The target was a DUF1491 family protein from Alphaproteobacteria.

Target sequence: MSAFIHKKGDPDAGAIFLELESDRDSVQLLHRRFDFDENEIWECLNKGEPQPAYIISEQIEREITSDPDCWVISVQDKQARNIFKLSSEV

Starting binder sequence: SSEVERRLARARLRRELIKEILERLADYAVETGGDLRVRVRFAVRNPLNPDSDPPVRVSADAVINGDLSEDEAREKLSDLLADIREQFEAALQ

Computed backbone of the complex, before any changes:
């Protein structure tokens, strides 16, 4: 079923964050967004730069404080593989 | 009531997205044989007092070992999704 949102994402569509940790020094936080054409994209925060885990944890706490309705999915991959491709292979 | 409808539509969309993410993670774990730890955190607001009652925080997690078959990995993530649904529905009661 198609979504009907034109021009911008619905602010009440909620925030879904994906935290990808491959190493304690290599954590990425992705935010689900829709572009102008209503295509779903996963935007990597901090310009896509991996960050230490404590920085990402602080950012997650700020996002939860700002939007307590958000969902956070955290994935830890002990083999330190590039799991960013799980969300961006389009 | 349109606010309630909007919240329910948002919840359905979020559950479908989470299901898609979990299915992709299952495929990834099977393809790579790696160990993954997955945790989902969310909050449920009381629909009768959404601004005054604190939200109920919910957390569910699974570990996907690299030795699992495809069916076993999908079953673990399906169980995680069922746990999420049960907690979400219970929190709305």
């Amino acid at each position: 079923m198609s979504a009907f949102i034109h021009k911008k994402g619905d602010p009440d569509a909620g925030a879904i964050f994906l935290e990808l940790e491959s190493d304690r020094d290599s954590v990425q936080l992705l935010h689900r967004r829709f572009d102008f054409d209503e295509n779903e994209i996963w935007e990597c925060l901090n310009k896509g730069e991996p960050q230490p885990a404590y920085i990402i944890s602080e950012q997650i706490e700020r996002e939860i404080t700002s939007d307590p309705d958000c969902w956070v999915i955290s994935v830890q991959d002990k083999q330190a593989r590039n799991i960013f491709k799980l969300s961006s292979e389009v | 009531s349109s606010e309630v409808e909007r919240r329910l539509a948002r919840a359905r969309l979020r559950r479908e997205l989470i299901k898609e993410i979990l299915e992709r993670l299952a495929d990834y774990a099977v393809e790579t044989g790696g160990d993954l730890r997955v945790r989902v955190r969310f909050a449920v607001r009381n629909p009768l007092n959404p601004d005054s009652d604190p939200p109920v925080r919910v957390s569910a997690d699974a570990v996907i070992n690299g030795d699992l078959s495809e069916d076993e990995a999908r079953e673990k993530l399906s169980d995680l999704l069922a746990d999420i649904r049960e907690q979400f529905e219970a929190a709305l009661q």

All structures and effects described here were predicted by a model, and none was verified by experiment.

## Design 1

Mutating binder arginine 41 to phenylalanine and arginine 45 to asparagine lowered predicted affinity. Phe41 kept the backbone hydrogen bond to target Val72 and reached target Ile60 and Ile64, but gave up a salt bridge to Glu19 and a hydrogen bond to Ser74. Asn45 lost the salt bridge to target Asp69. Nonpolar contact apparently did not repay the lost polar pairings.

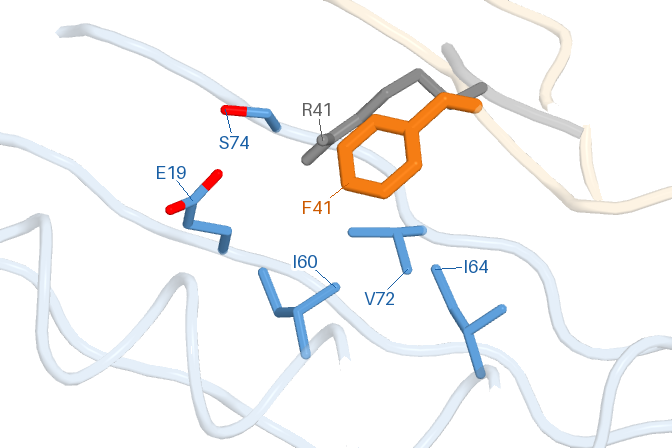
Arginine 41 to phenylalanine, with the old side chain gray, the new one orange, and target Glu19, Ile60, Ile64, Val72 and Ser74 blue. Each close-up shows one of several predicted models, with close polar atoms joined by dashes; the description keeps to bonds found in a majority of the models.

## Design 2

With isoleucine 21 to valine and alanine 43 to glutamate, the modelled interface deteriorated. Val21, in the binder's first helix, still met target Trp42 and Ile73 and added Phe84. Glu43 placed a charge against nonpolar target Ile64, a possible cost, and binder Arg10 stopped resting on target Asp12.

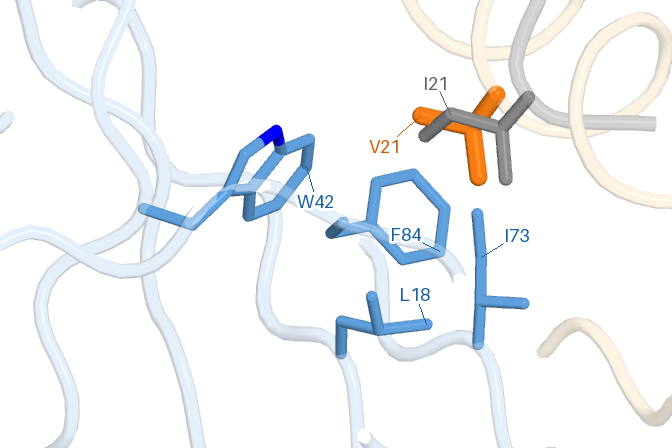
Isoleucine 21 to valine, with target Leu18, Trp42, Ile73 and Phe84.

## Design 3

Arginine 14 to serine with valine 40 to tyrosine was predicted to be severely damaging, and no reliable binding geometry emerged. Both original residues had touched target Trp71. Serine may have uncovered that ring, or tyrosine may have crowded it.

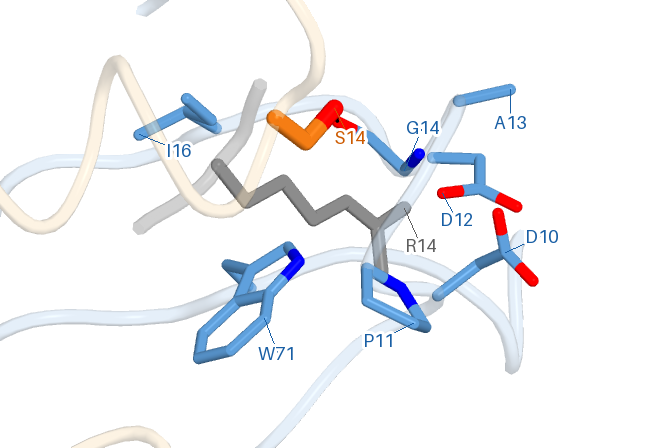
Arginine 14 to serine, with target residues including Gly14, Ile16 and Trp71.

## Design 4

Tyrosine 28 to tryptophan and arginine 37 to lysine were predicted to be tolerated, without gain, so the parent was retained. Trp28 lost the hydrogen bond to target Asp77 but lay against that residue, Gln79 and Ile83. Lys37 preserved the bond to target Gln76, which involved only backbone atoms.

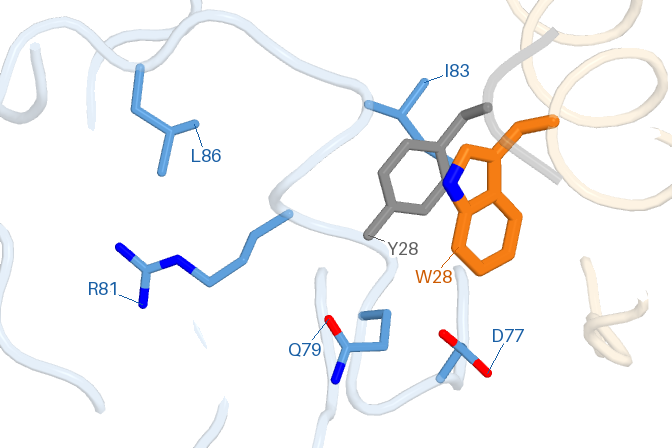
Tyrosine 28 to tryptophan, with target Asp77, Gln79, Arg81, Ile83 and Leu86.

## Design 5

The predicted effect of leucine 25 to asparagine and arginine 37 to methionine was strongly negative. The binder could no longer be placed with confidence. Since position 37 bonded through its backbone, the likelier cause was a polar amide replacing the leucine that covered target Val75.

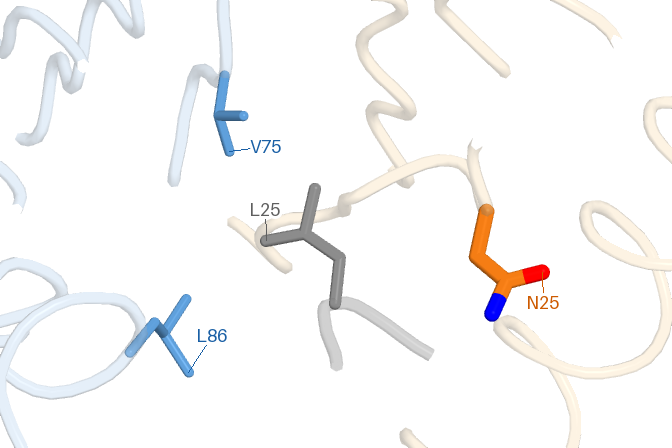
Leucine 25 to asparagine, overlaid on the parent's pose beside target Val75 and Leu86.

## Design 6

Leucine 17 to phenylalanine, arginine 24 to valine, leucine 25 to valine and arginine 39 to tyrosine together gave much lower predicted affinity and no dependable complex. In the parent, Leu17 had touched target Ile16 and Arg32, and Leu25 target Val75. Valine is short and poorly suited to helices, which may have mattered, although no mutation was isolated.

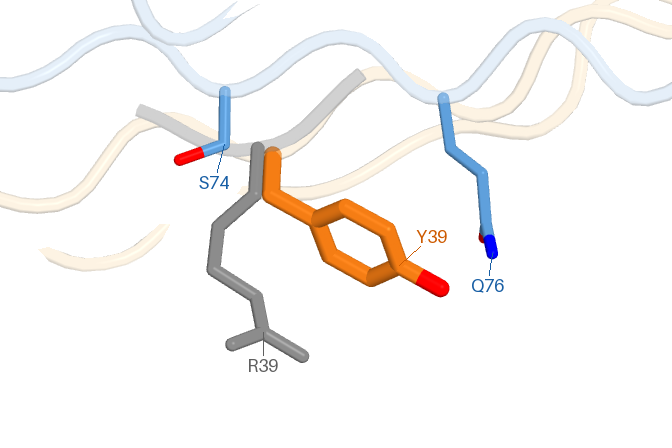
Arginine 39 to tyrosine, overlaid on the parent's pose beside target Ser74 and Gln76.

## Design 7

With leucine 17 to glutamate and proline 55 to isoleucine, the modelled interface improved, and this design became the parent. Glu17 formed a salt bridge with target Arg32, which leucine had merely touched, and also met target Lys8. Ile55 made no lasting contact, so charge pairing was the more plausible benefit. Meanwhile, binder Arg14 lost its hydrogen bond to the target Asp69 backbone and approached the similarly charged Arg32.

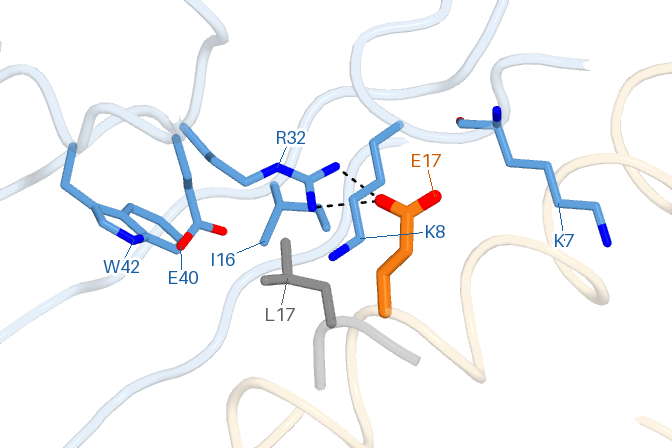
Leucine 17 to glutamate, with target residues including Lys8, Ile16 and Arg32.

## Design 8

Arginine 14 to lysine with leucine 36 to asparagine was predicted to be very harmful, leaving the binder's placement uncertain. Arg14 had bonded to the target Gly14 backbone and covered Ile16 and Trp71, while Leu36 had met target Val75 and Asp77. Lysine lacks arginine's flat, hydrogen-bonding head, and asparagine lacks leucine's nonpolar surface; either loss could have been responsible.

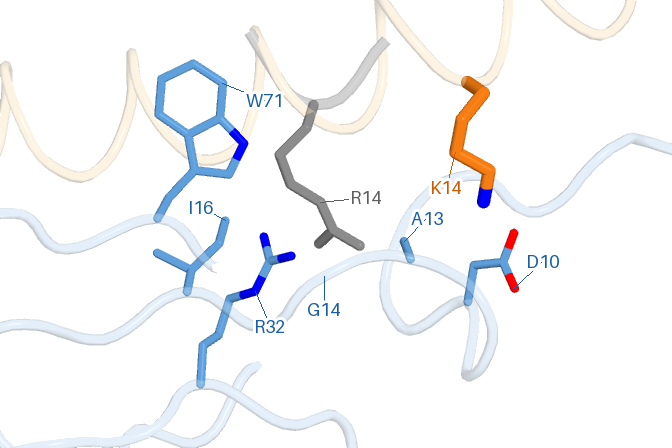
Arginine 14 to lysine, overlaid on the parent's pose near target Gly14, Ile16, Arg32 and Trp71.

## Design 9

Isoleucine 18 to valine and arginine 37 to tyrosine left predicted affinity essentially unchanged and were not carried forward. Val18 lost target Ile16 but still reached Trp71 and Ile73. Tyr37 kept the backbone bond to target Gln76, again suggesting a permissive position.

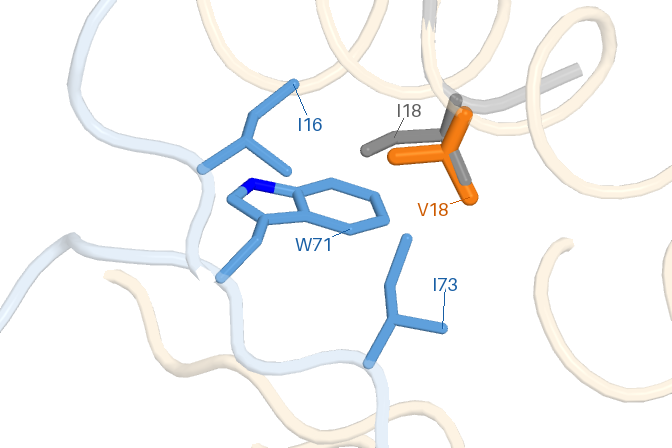
Isoleucine 18 to valine, with target Ile16, Trp71 and Ile73.

## Design 10

Arginine 39 to valine and arginine 41 to histidine had a negative predicted effect. Their backbone bonds to target Ser74 and Val72 survived, but His41 neither paired with target Glu19 nor packed against Val72. That loss seemed the likeliest cause, although binder Glu3 also came near the like charge of target Asp12.

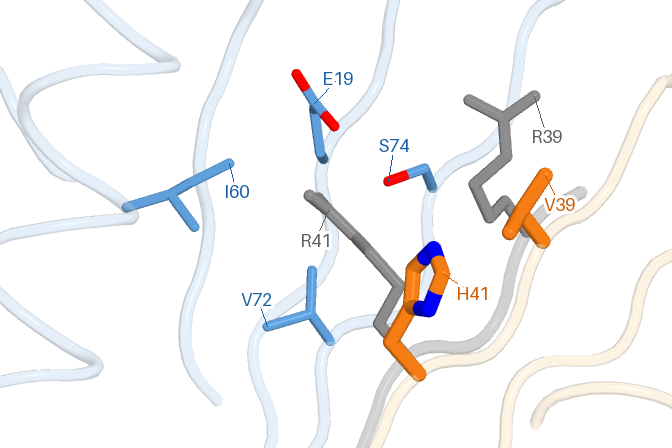
Arginine 41 to histidine and arginine 39 to valine, with target Glu19, Ile60, Val72 and Ser74.

## Design 11

Leucine 25 to aspartate, tyrosine 28 to leucine, aspartate 35 to alanine and arginine 45 to glutamate were together predicted to be highly damaging. No trustworthy complex remained to inspect. In the parent's geometry, Asp25 would have pressed a charge against target Val75, and Leu28 could not have replaced tyrosine's hydrogen bond to target Asp77.

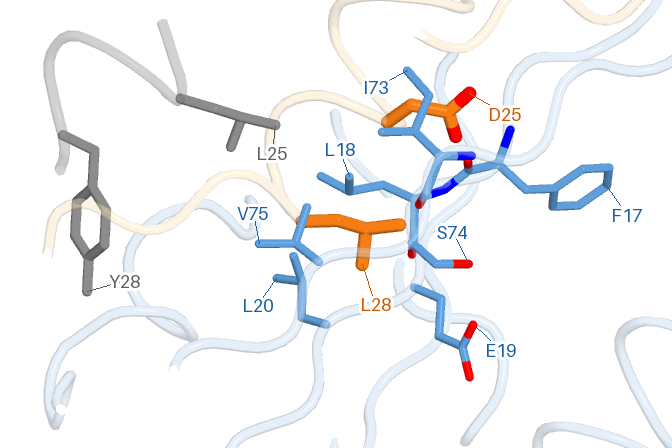
Tyrosine 28 to leucine and leucine 25 to aspartate, overlaid on the parent's pose with target residues including Ile73, Ser74 and Val75.

## Design 12

After isoleucine 18 to alanine and arginine 41 to lysine, predicted affinity was lower. Ala18 retained target Trp71 but lost Ile16 and Ile73. Lys41, despite its positive charge, did not reproduce the salt bridge to target Glu19. Either change could have accounted for the decline.

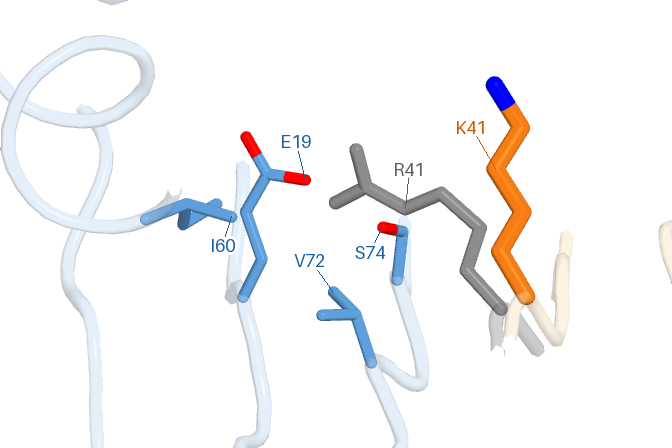
Arginine 41 to lysine, with target Glu19, Ile60, Val72 and Ser74.

## Design 13

With isoleucine 18 to tyrosine and phenylalanine 42 to histidine, the modelled interface deteriorated sharply. The binder shifted: Tyr18 kept target Trp71 but exchanged Ile16 and Ile73 for Ile5 and Lys8, while His42 left Trp71. This nonpolar patch probably could not accommodate the added bulk or polarity.

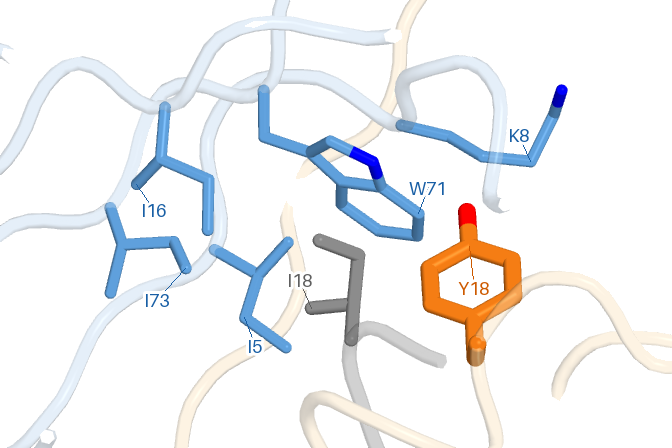
Isoleucine 18 to tyrosine, with target Ile5, Lys8, Ile16, Trp71 and Ile73.

## Design 14

The combination of alanine 11 to methionine, arginine 39 to methionine, phenylalanine 42 to tyrosine and alanine 43 to lysine was predicted to be harmful. Yet each gained packing, against target Trp71, Ser74, Asp69 and Ile64 respectively. The contacts did not explain the result.

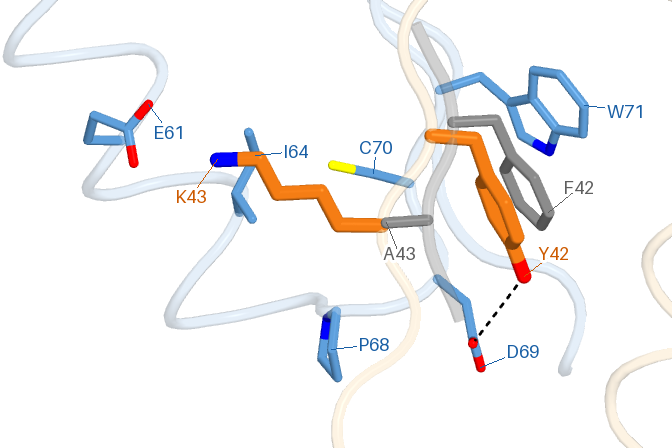
Phenylalanine 42 to tyrosine and alanine 43 to lysine, with target residues including Ile64, Asp69 and Trp71.

## Design 15

Alanine 11 to phenylalanine with glycine 34 to serine was predicted to be advantageous, and both entered the parent. Phe11 lay against target Trp71, which alanine had scarcely reached, whereas Ser34 remained peripheral, making aromatic packing the likelier contributor. Binder Arg45 and Ile55 also engaged target Thr65, and binder Arg57 paired with target Glu61. Binder Arg7 and Val40 lost their respective contacts with target Asp69 and Ile73.

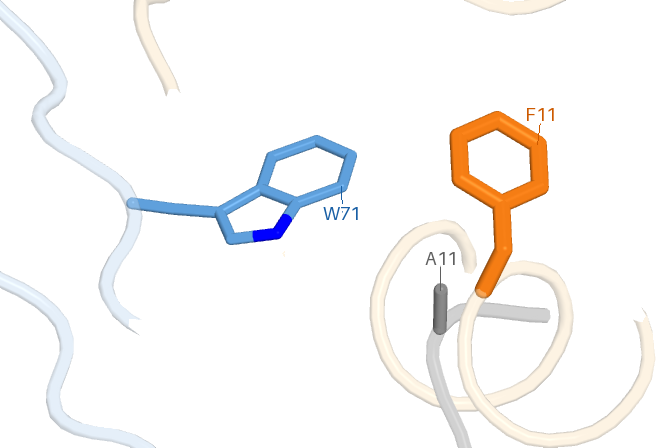
Alanine 11 to phenylalanine, with target Trp71.

## Design 16

Arginine 10 to glutamate, tyrosine 28 to valine, arginine 41 to glutamine and arginine 45 to tyrosine had a strongly negative predicted effect. The binder moved, losing salt bridges to target Asp69, Glu19 and Glu61 and hydrogen bonds to Asp77 and Thr65. Binder Glu10 found target Lys8 but sat near target Asp10. Removing three arginines probably spoiled the match to this acidic surface.

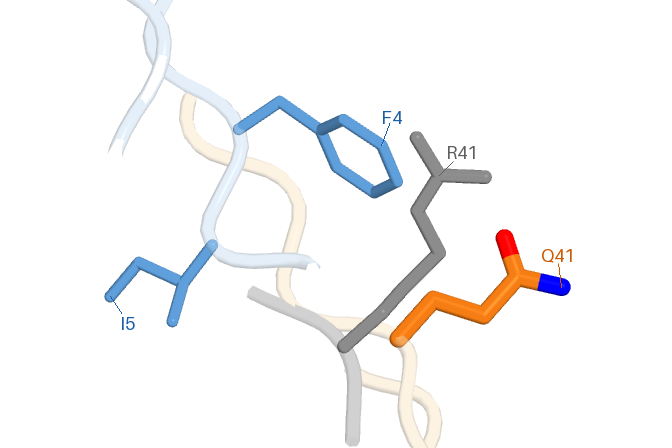
Arginine 41 to glutamine, with the parent overlaid on the new pose near target Phe4 and Ile5.

## Design 17

Leucine 13 to glutamate, valine 44 to glutamine, serine 52 to proline and isoleucine 84 to valine gave higher predicted affinity and were kept. Gln44 made a hydrogen bond to target Asp69, where valine had offered no stable contact, and neighbouring Arg45 gained a backbone bond to target Pro68. These bonds plausibly explained the gain, since Glu13 only grazed the target, Pro52 made no lasting contact, and Val84 largely withdrew from target Trp71.

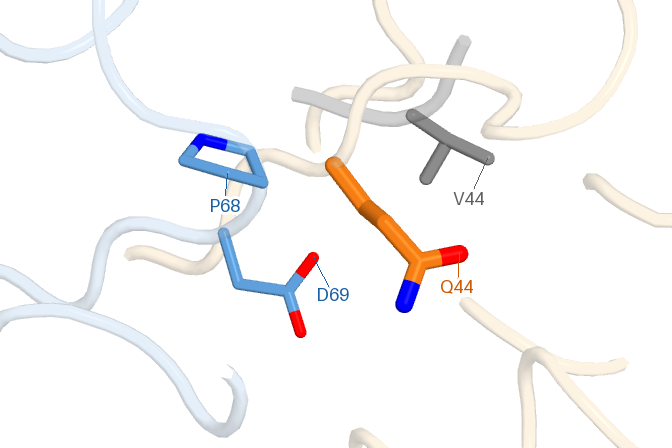
Valine 44 to glutamine, with target Pro68 and Asp69.

## What the predictions favored

Design 17 was the best overall. It combined the mutations of designs 7, 15 and 17, and its modelled interface was confidently placed and greatly improved over the start.

Final binder sequence: SSEVERRLARFRERREEIKEILERLADYAVETGSDLRVRVRFAQRNPLNPDPDPIVRVSADAVINGDLSEDEAREKLSDLLADVREQFEAALQ

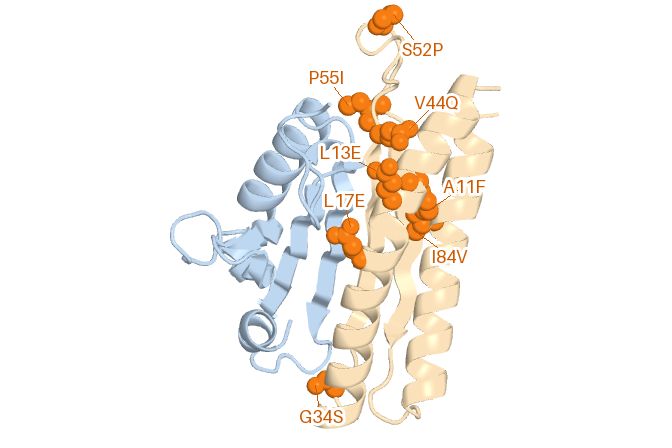
The final complex, with the target pale blue, the binder pale orange, and side chains that differ from the start as orange spheres.

The predictions favored a binder that covered target Ile16, Trp42, Trp71, Ile73 and Val75 with nonpolar side chains. Its first helix supplied Phe11, Ile18, Ile21 and Leu25, and its first strand Leu36, Val40 and Phe42. That strand also paired with the target backbone through positions 37, 39, 41 and 43, with side-chain freedom clearest at 37. Valine was tolerated at binder position 18, as was tryptophan at 28.

Around this core, the favored polar partners were binder Arg41 for target Glu19, Glu17 for target Arg32, Arg10 and Gln44 for target Asp69, and Arg14 for the target backbone near Gly14. Every design that replaced Arg14 or Arg41 fared worse, even with lysine. The predictions also disfavored designs with polar residues at binder positions 25 or 36, alanine or tyrosine at 18, or more polar rings at 42. Because mutations always came in groups, these preferences remained inferences about individual positions.